# Side-chain changes in a minibinder against a globin

This site on the target, a globin, posed a problem of mixed chemistry. Its helices presented nonpolar side chains among acidic and basic ones, while an adjoining loop offered prolines, aromatic rings and exposed backbone. The binder, an 88-residue helical miniprotein, had to cover the greasy patches without leaving the polar groups short of partners. All structures and binding outcomes described here were computed predictions, and none was measured.

Target sequence: MSIPTLYDWIGGIEALDRLTTEFYKRVRVDPLLEPVFAGMNASHPHHVALFLAEVLGGPPLYSQEHGGHPEMIRHHLNRHLSEAMRRRWINLLLDSFTDLGLPGDPEFASALVGYLEWGSRLAVVNSQPGAVVFEKAPMPRWGWGETKGPYIPRKKGASS

Starting binder sequence: GSDEENEAIYRALRARLLERVREALERNPDVLELSDILEFMARNVLEQYRLMVAAGGDVDEEQREAMVDVLDDALELFIRRYRAARRR

The predicted pose of the binder on its target:
Amino acid sequence: MSIPTLYDWIGGIEALDRLTTEFYKRVRVDPLLEPVFAGMNASHPHHVALFLAEVLGGPPLYSQEHGGHPEMIRHHLNRHLSEAMRRRWINLLLDSFTDLGLPGDPEFASALVGYLEWGSRLAVVNSQPGAVVFEKAPMPRWGWGETKGPYIPRKKGASS
Amino acid sequence: GSDEENEAIYRALRARLLERVREALERNPDVLELSDILEFMARNVLEQYRLMVAAGGDVDEEQREAMVDVLDDALELFIRRYRAARRR
């Protein structure tokens, strides 16, 4: 009877690795994003999957093994990311999610969109000159909100 | 920052985020069935505020304004993609 995390709901690290693998395949051929990610380490998609896993309530592997949110911030310093790049990045990720047929529950989708807008805006801010690392930055945590479980989209039959 | 002061700031932010949800539903009456989901989006943003404060972060008014902007953008994007999926 336990309420699943968003991480468990989507299918865990296997699902997230599929997502980031497909996503970065598209990034590598996107005219706007390809130059930014040209030097991307082969392990980068998996590291992003670990970060997303933790954000969605999965195991704390990114914070324990990869430096947590401050290290993610540090990776964006001086990258000079633009708003156009941010929006393209989000749309490619969401398209990858949809095209892979990952669970499309509207409540999960809302949490994913919310996180992507949150995280990508931080990445842009952290990529600008003068950005500093907040060494105590907590990992973002996204879930089913303050309710006591996943939203079950079973509409009541009654109108109004 | 006393506990009382932090709680007042939290309540004010929560009210601002929920007002943005109400406004989004008013602009988009065709998606009224999403009201609970949009409130969840606001609650997720609010949870980030709580996490930052608990970690000792300085979440000033400029950062709270940015949180409101995040929610506005997320609501717009989610509604747009929801409509697209519904038509497929």

1. The first mutation was p.Asn44His, in the binder's second helix, where asparagine lay against target Trp142 and hydrogen-bonded to the backbone of Gly143. The change was predicted to be neutral, so the starting design remained the running best. Histidine kept the tryptophan contact but not the hydrogen bond, suggesting that this bond was dispensable.

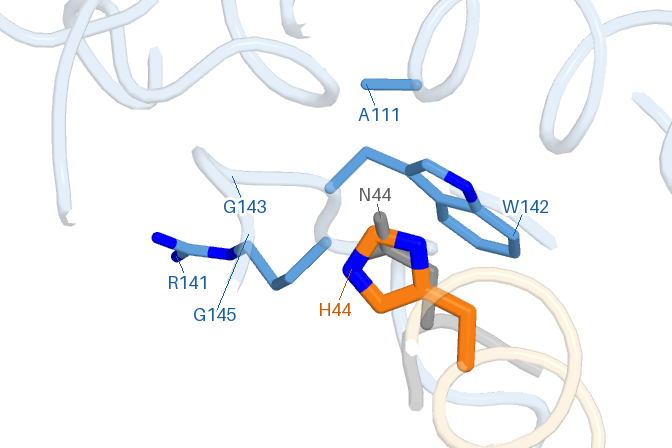
Binder mutation p.Asn44His, with the old side chain in gray, the new one in orange, and target residues including Trp142 and Gly143 in blue. Dashes in these pictures mark polar contacts in a single prediction; only those that persist from model to model count as bonds in the text.

2. One position earlier, p.Arg43Ile replaced an arginine that touched target Glu146. The variant scored far above the start and became the running best. Isoleucine met both Gly145 and Glu146 in the target loop. Arginine had formed no salt bridge with the glutamate, so its bulky, strongly hydrated head may have been a burden with little return.

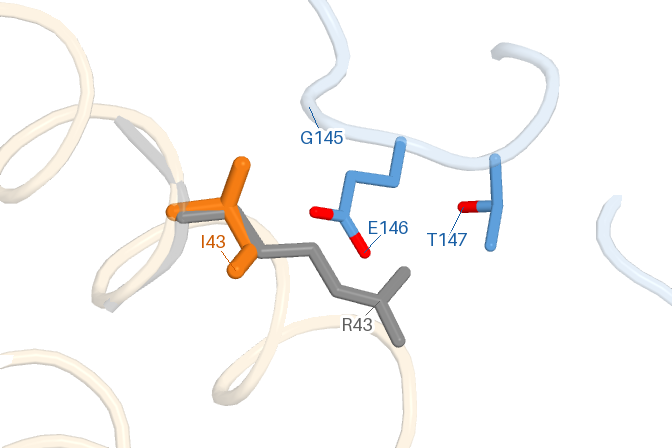
Mutation p.Arg43Ile beside target Gly145, Glu146 and Thr147.

3. In the binder's third helix, p.Arg81Met changed a residue that rested on target Leu94, hydrogen-bonded to its backbone and formed a salt bridge with Asp95. This was predicted to be strongly deleterious. Methionine retained only the Leu94 packing, and the binder shifted, losing contacts along its second helix too. The arginine's polar bonds probably helped hold the whole binder in register.

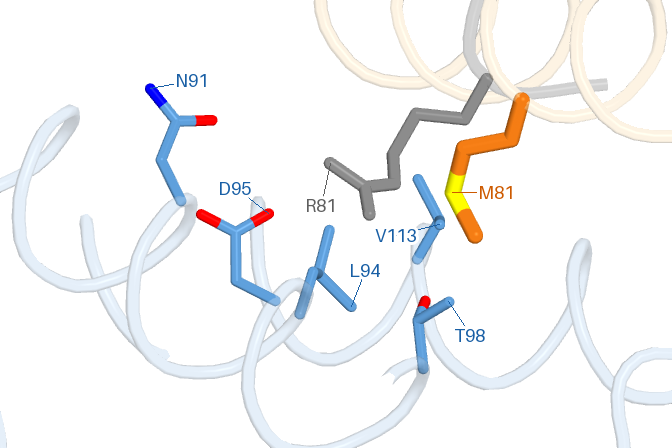
Mutation p.Arg81Met with target Asn91, Leu94, Asp95 and Thr98.

4. Mutation p.Gly57Trp fell in a binder loop, where glycine only grazed target Phe134. It scored below the running best. Tryptophan made fuller contact with Phe134, but binder Met52 lost both that residue and target Pro138. The new ring seemed to gain its contact at the expense of existing packing.

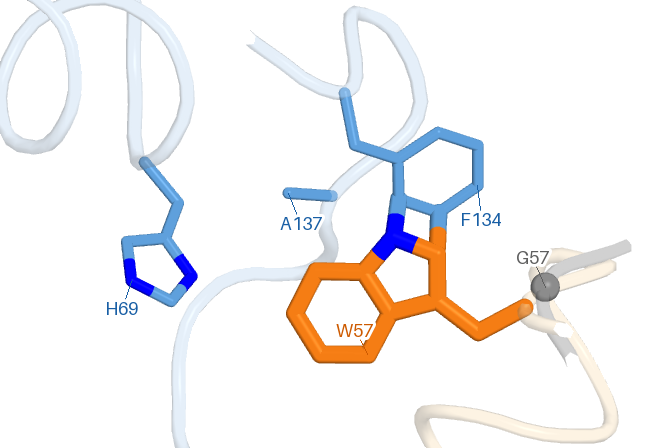
Mutation p.Gly57Trp near target His69, Phe134 and Ala137.

5. Late in the second helix, p.Ala55Leu enlarged an alanine that sat against target Pro138. The mutation was expected to hurt binding severely. Leucine still reached the proline, but binder Met52 no longer did, and binder Leu51 parted from target Arg141. A side chain this long may have propped the helix away from the target loop.

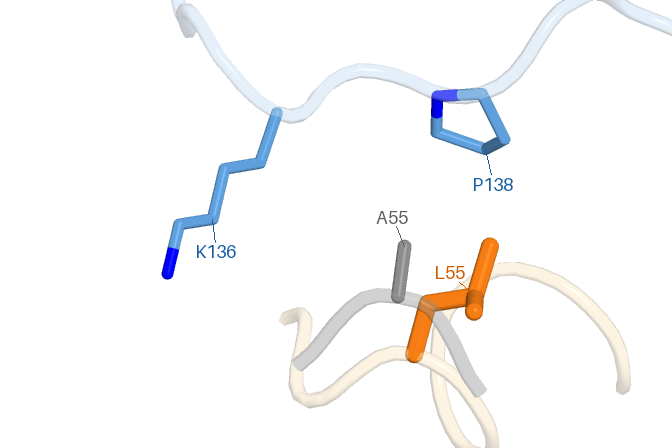
Mutation p.Ala55Leu beside target Lys136 and Pro138.

6. At the same position, p.Ala55Asp put a carboxylate where alanine had met target Pro138. This variant scored far below the running best. Aspartate found no stable partner, and binder Leu51 and Met52 both lost the proline. The likely cause was the cost of stripping water from a charge beside a nonpolar ring.

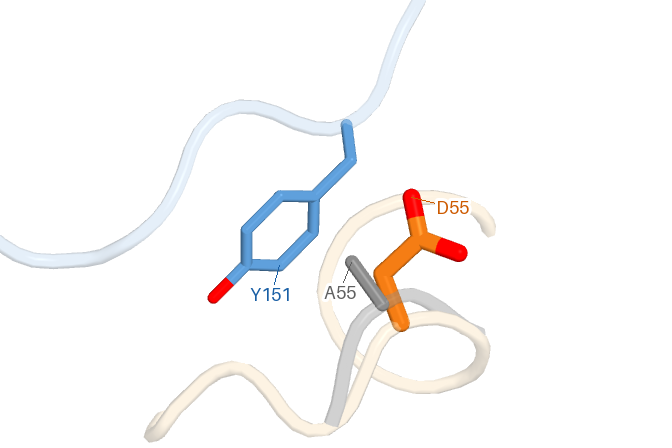
Mutation p.Ala55Asp, with the old binder superimposed on the new pose and target Tyr151 drawn.

7. Toward the other end of that helix, p.Ile37Trp replaced an isoleucine in contact with target Pro106 and Glu107. The prediction was deleterious. Tryptophan touched the same pair, but binder Tyr82 lost target Pro106, and binder Arg81 lost its hydrogen bond to target Leu94. The extra bulk may have disturbed the third helix, outweighing a new contact between binder Met41 and target Val113.

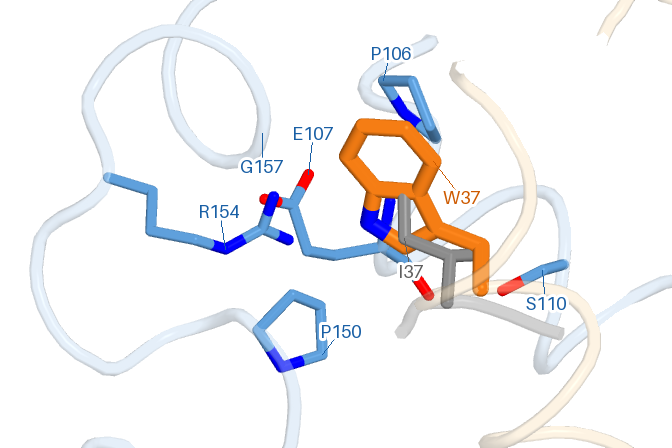
Mutation p.Ile37Trp with target Pro106, Glu107 and Ser110.

8. With p.Ala55Trp, an aromatic ring replaced the methyl group facing target Pro138. It was predicted to be highly deleterious. The proline contact survived, but binder Leu51 came away from Pro138 and binder Met52 from target Phe134. As with leucine, crowding of the neighbors offered a plausible explanation.

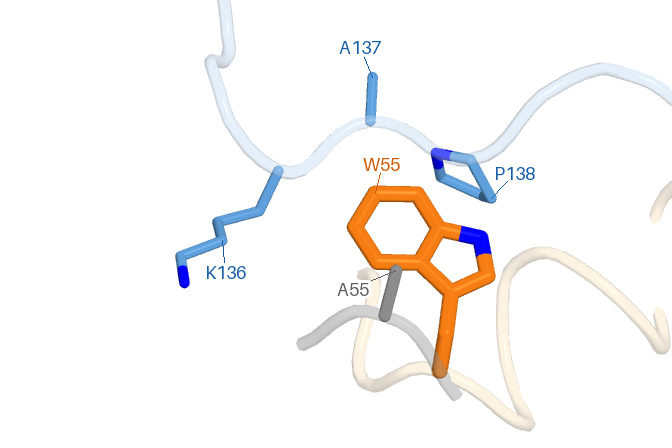
Mutation p.Ala55Trp beside target Lys136, Ala137 and Pro138.

9. In the third helix, p.Phe78Val shortened a side chain that spanned target Pro106, Ala109, Ser110 and Val113. The resulting design scored far below the running best. Valine reached only Ser110 and Val113, and contacts along the binder's second helix were reshuffled. The phenyl ring apparently covered this patch in a way that a short branched group could not.

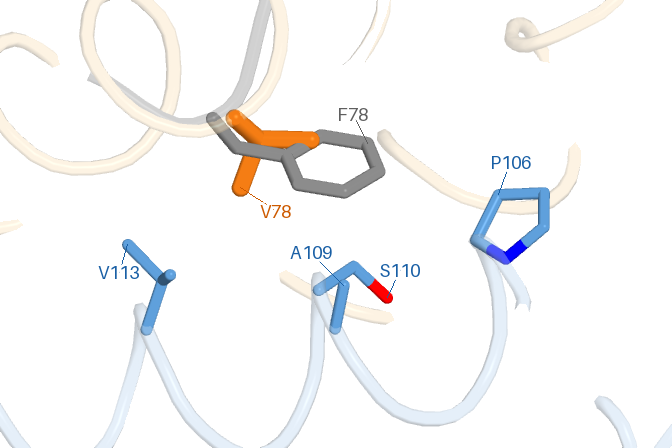
Mutation p.Phe78Val with target Pro106, Ala109, Ser110 and Val113.

10. In the second helix, p.Phe40Arg replaced a phenylalanine that leaned on target Thr147. This was predicted to be beneficial, and p.Phe40Arg + p.Arg43Ile became the running best. Arginine ran alongside target Trp144, Gly145 and Tyr151 and formed a salt bridge with Glu146. It probably suited this partly aromatic, partly acidic loop because it supplied both a long stem for packing and a complementary charge.

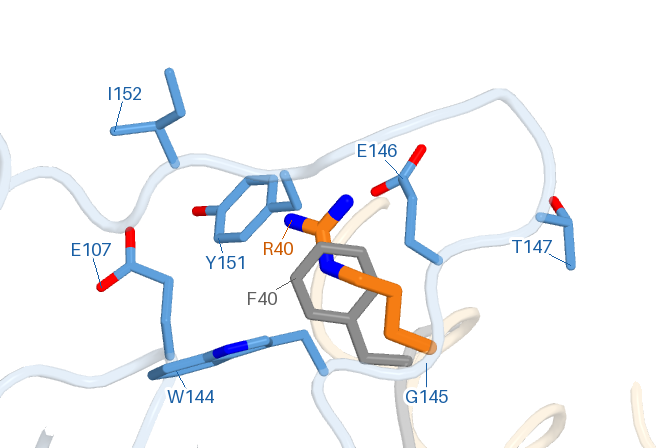
Mutation p.Phe40Arg among target Trp144, Gly145, Glu146, Thr147 and Tyr151.

11. Mutation p.Asp69Gln removed a charge from the third helix, at a position in marginal contact with target Arg121. It was expected neither to help nor to hurt, and was not kept. Glutamine likewise only brushed the arginine, suggesting that the position was too peripheral for this exchange to matter.

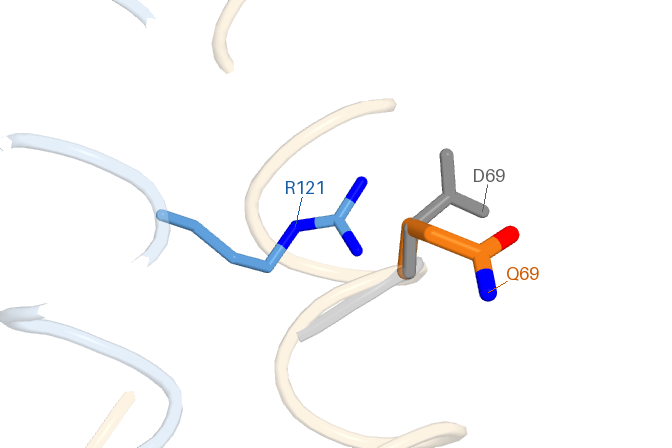
Mutation p.Asp69Gln near target Arg121.

12. Next, p.Ile43Ser put a small polar residue in place of the isoleucine, which in the running best touched target Gly145 and Thr147. The two designs scored about level, and isoleucine stayed. Serine gave up those contacts and hydrogen-bonded to the backbone of target Glu146, perhaps an even trade.

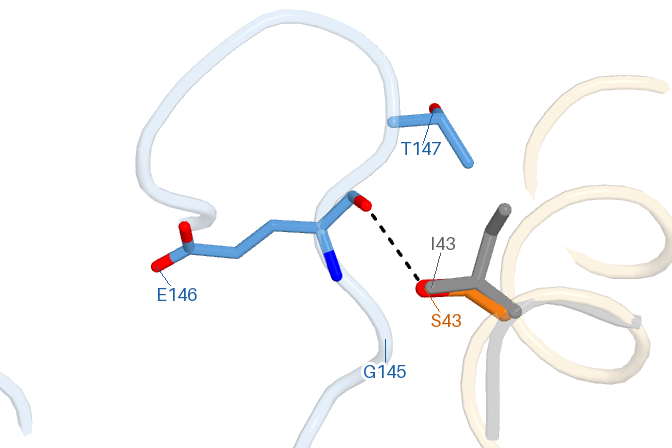
Mutation p.Ile43Ser beside target Gly145, Glu146 and Thr147.

13. Mutation p.Ile43Glu brought a negative charge to the same contact with target Gly145 and Thr147. The predicted effect was neutral, leaving the running best unchanged. Glutamate preserved both contacts, and binder Gln48 gained one with target Pro140. Its carboxylate presumably stayed clear of the target's nearby Glu146.

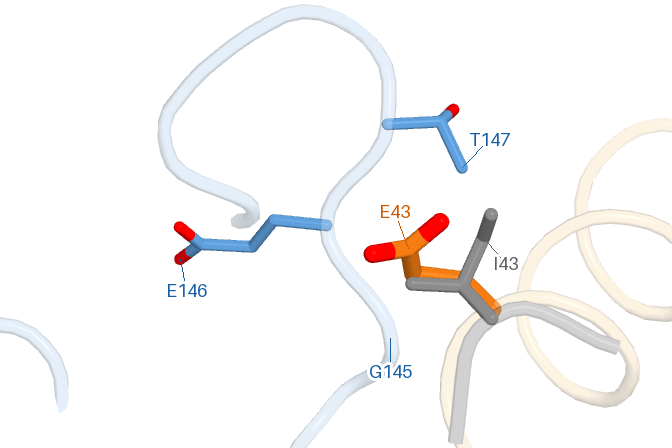
Mutation p.Ile43Glu with target Gly145, Glu146 and Thr147.

14. With p.Ile37Arg, a basic residue replaced the isoleucine lying against target Pro106 and Glu107. This was expected to hurt. Arginine kept both contacts and added a salt bridge to Glu107, but it also approached target Arg154. Repulsion may have outweighed the new pairing, and the tryptophan result suggested that size could also count here.

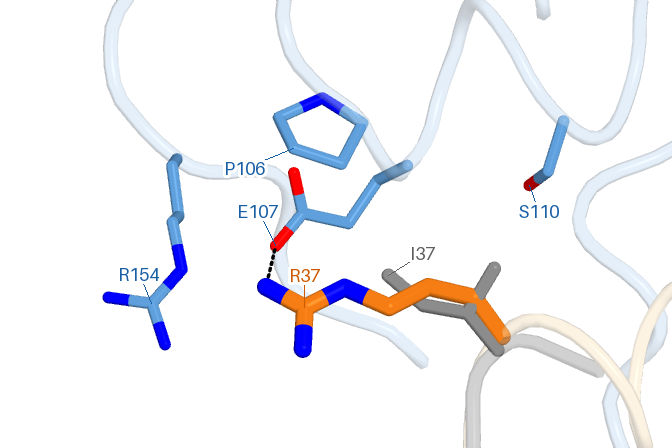
Mutation p.Ile37Arg among target Pro106, Glu107, Ser110 and Arg154.

15. In the third helix, p.Asp73Glu lengthened an acid that formed salt bridges with target Arg86 and Arg121 while lying close to Glu83 and Glu117. The variant scored on a par with the running best and was not carried forward. Glutamate paired with target Arg87 instead and remained near Glu117. This charged cluster seemed to offer alternative partners of similar worth.

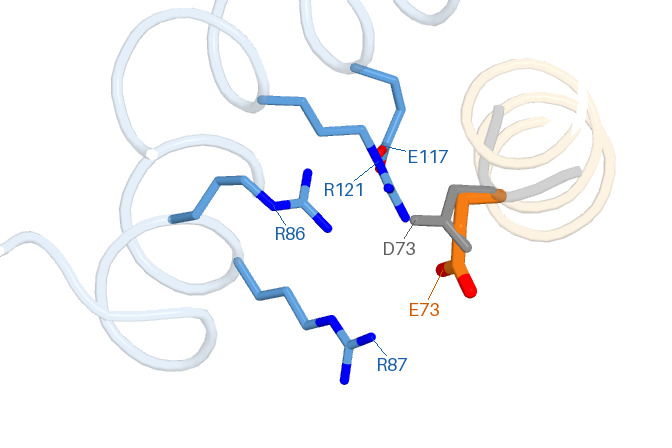
Mutation p.Asp73Glu among target Arg86, Arg87, Glu117 and Arg121.

16. Mutation p.Ile43Lys placed a positive charge where isoleucine met target Gly145 and Thr147. It was predicted to be neutral, and isoleucine was retained. Lysine touched both residues as well as Glu146. Since serine, glutamate and lysine all matched isoleucine, the gain in round 2 may have come mainly from removing arginine, although these later variants also carried binder Arg40.

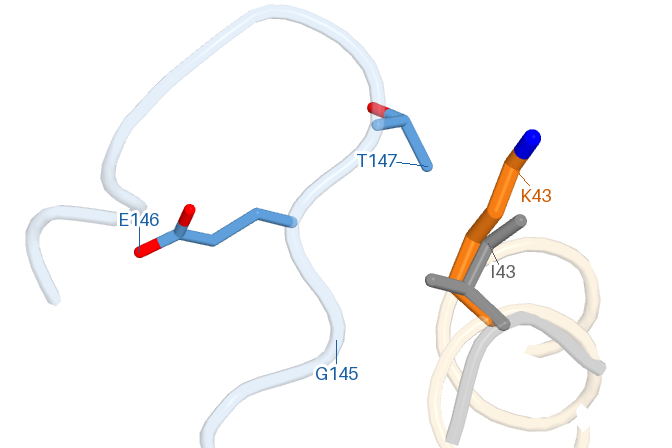
Mutation p.Ile43Lys alongside target Gly145, Glu146 and Thr147.

17. Mutation p.Ala55Val added two methyl groups to the alanine next to target Pro138. The design scored about the same as the running best, so alanine stayed. Valine contacted target Phe134, Lys136 and Pro138 without costing its neighbors their partners. It was probably compact enough to fit where leucine and tryptophan had not, though its extra contacts brought no predicted gain.

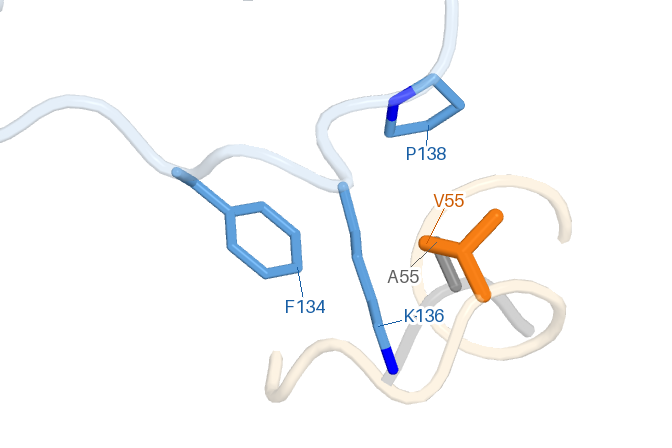
Mutation p.Ala55Val with target Phe134, Lys136 and Pro138.

The best design overall was p.Phe40Arg + p.Arg43Ile. It scored far above the start, and its interface was predicted with confidence.

Final binder sequence: GSDEENEAIYRALRARLLERVREALERNPDVLELSDILERMAINVLEQYRLMVAAGGDVDEEQREAMVDVLDDALELFIRRYRAARRR

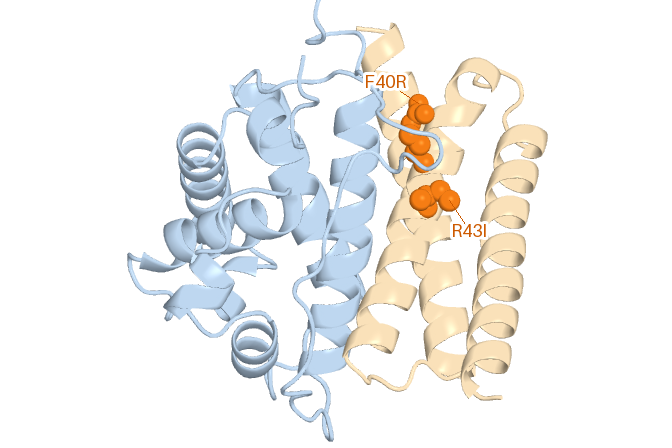
The final complex, with the target in pale blue, the binder in pale orange, and the mutated side chains Arg40 and Ile43 as orange spheres.

Against the target's helices, the predictions favored a broad aromatic side chain at binder position 78, covering target Pro106, Ala109, Ser110 and Val113, and arginine at 81, bonded to target Leu94 and Asp95. At binder position 37, isoleucine was preferred to either larger residue. Binder Met41, Met67, Val70, Ala74 and Leu77 added to this face but were never varied.

Along the target's loop, the predictions favored arginine at binder position 40, paired with target Glu146, and a small nonpolar residue, alanine or valine, at 55. Binder Gln48, Leu51 and Met52 also met this loop, though none was mutated. Position 43 accepted nonpolar, polar and charged replacements for its original arginine, and positions 44, 69 and 73 each tolerated the one change tried.

The predictions disfavored long or acidic side chains at binder position 55, tryptophan at 57, a positive charge close to target Arg154, and loss of the ring at 78 or the polar bonds at 81. A new contact or salt bridge was not enough by itself to improve predicted binding, and had to be weighed against the packing it displaced and the charges around it.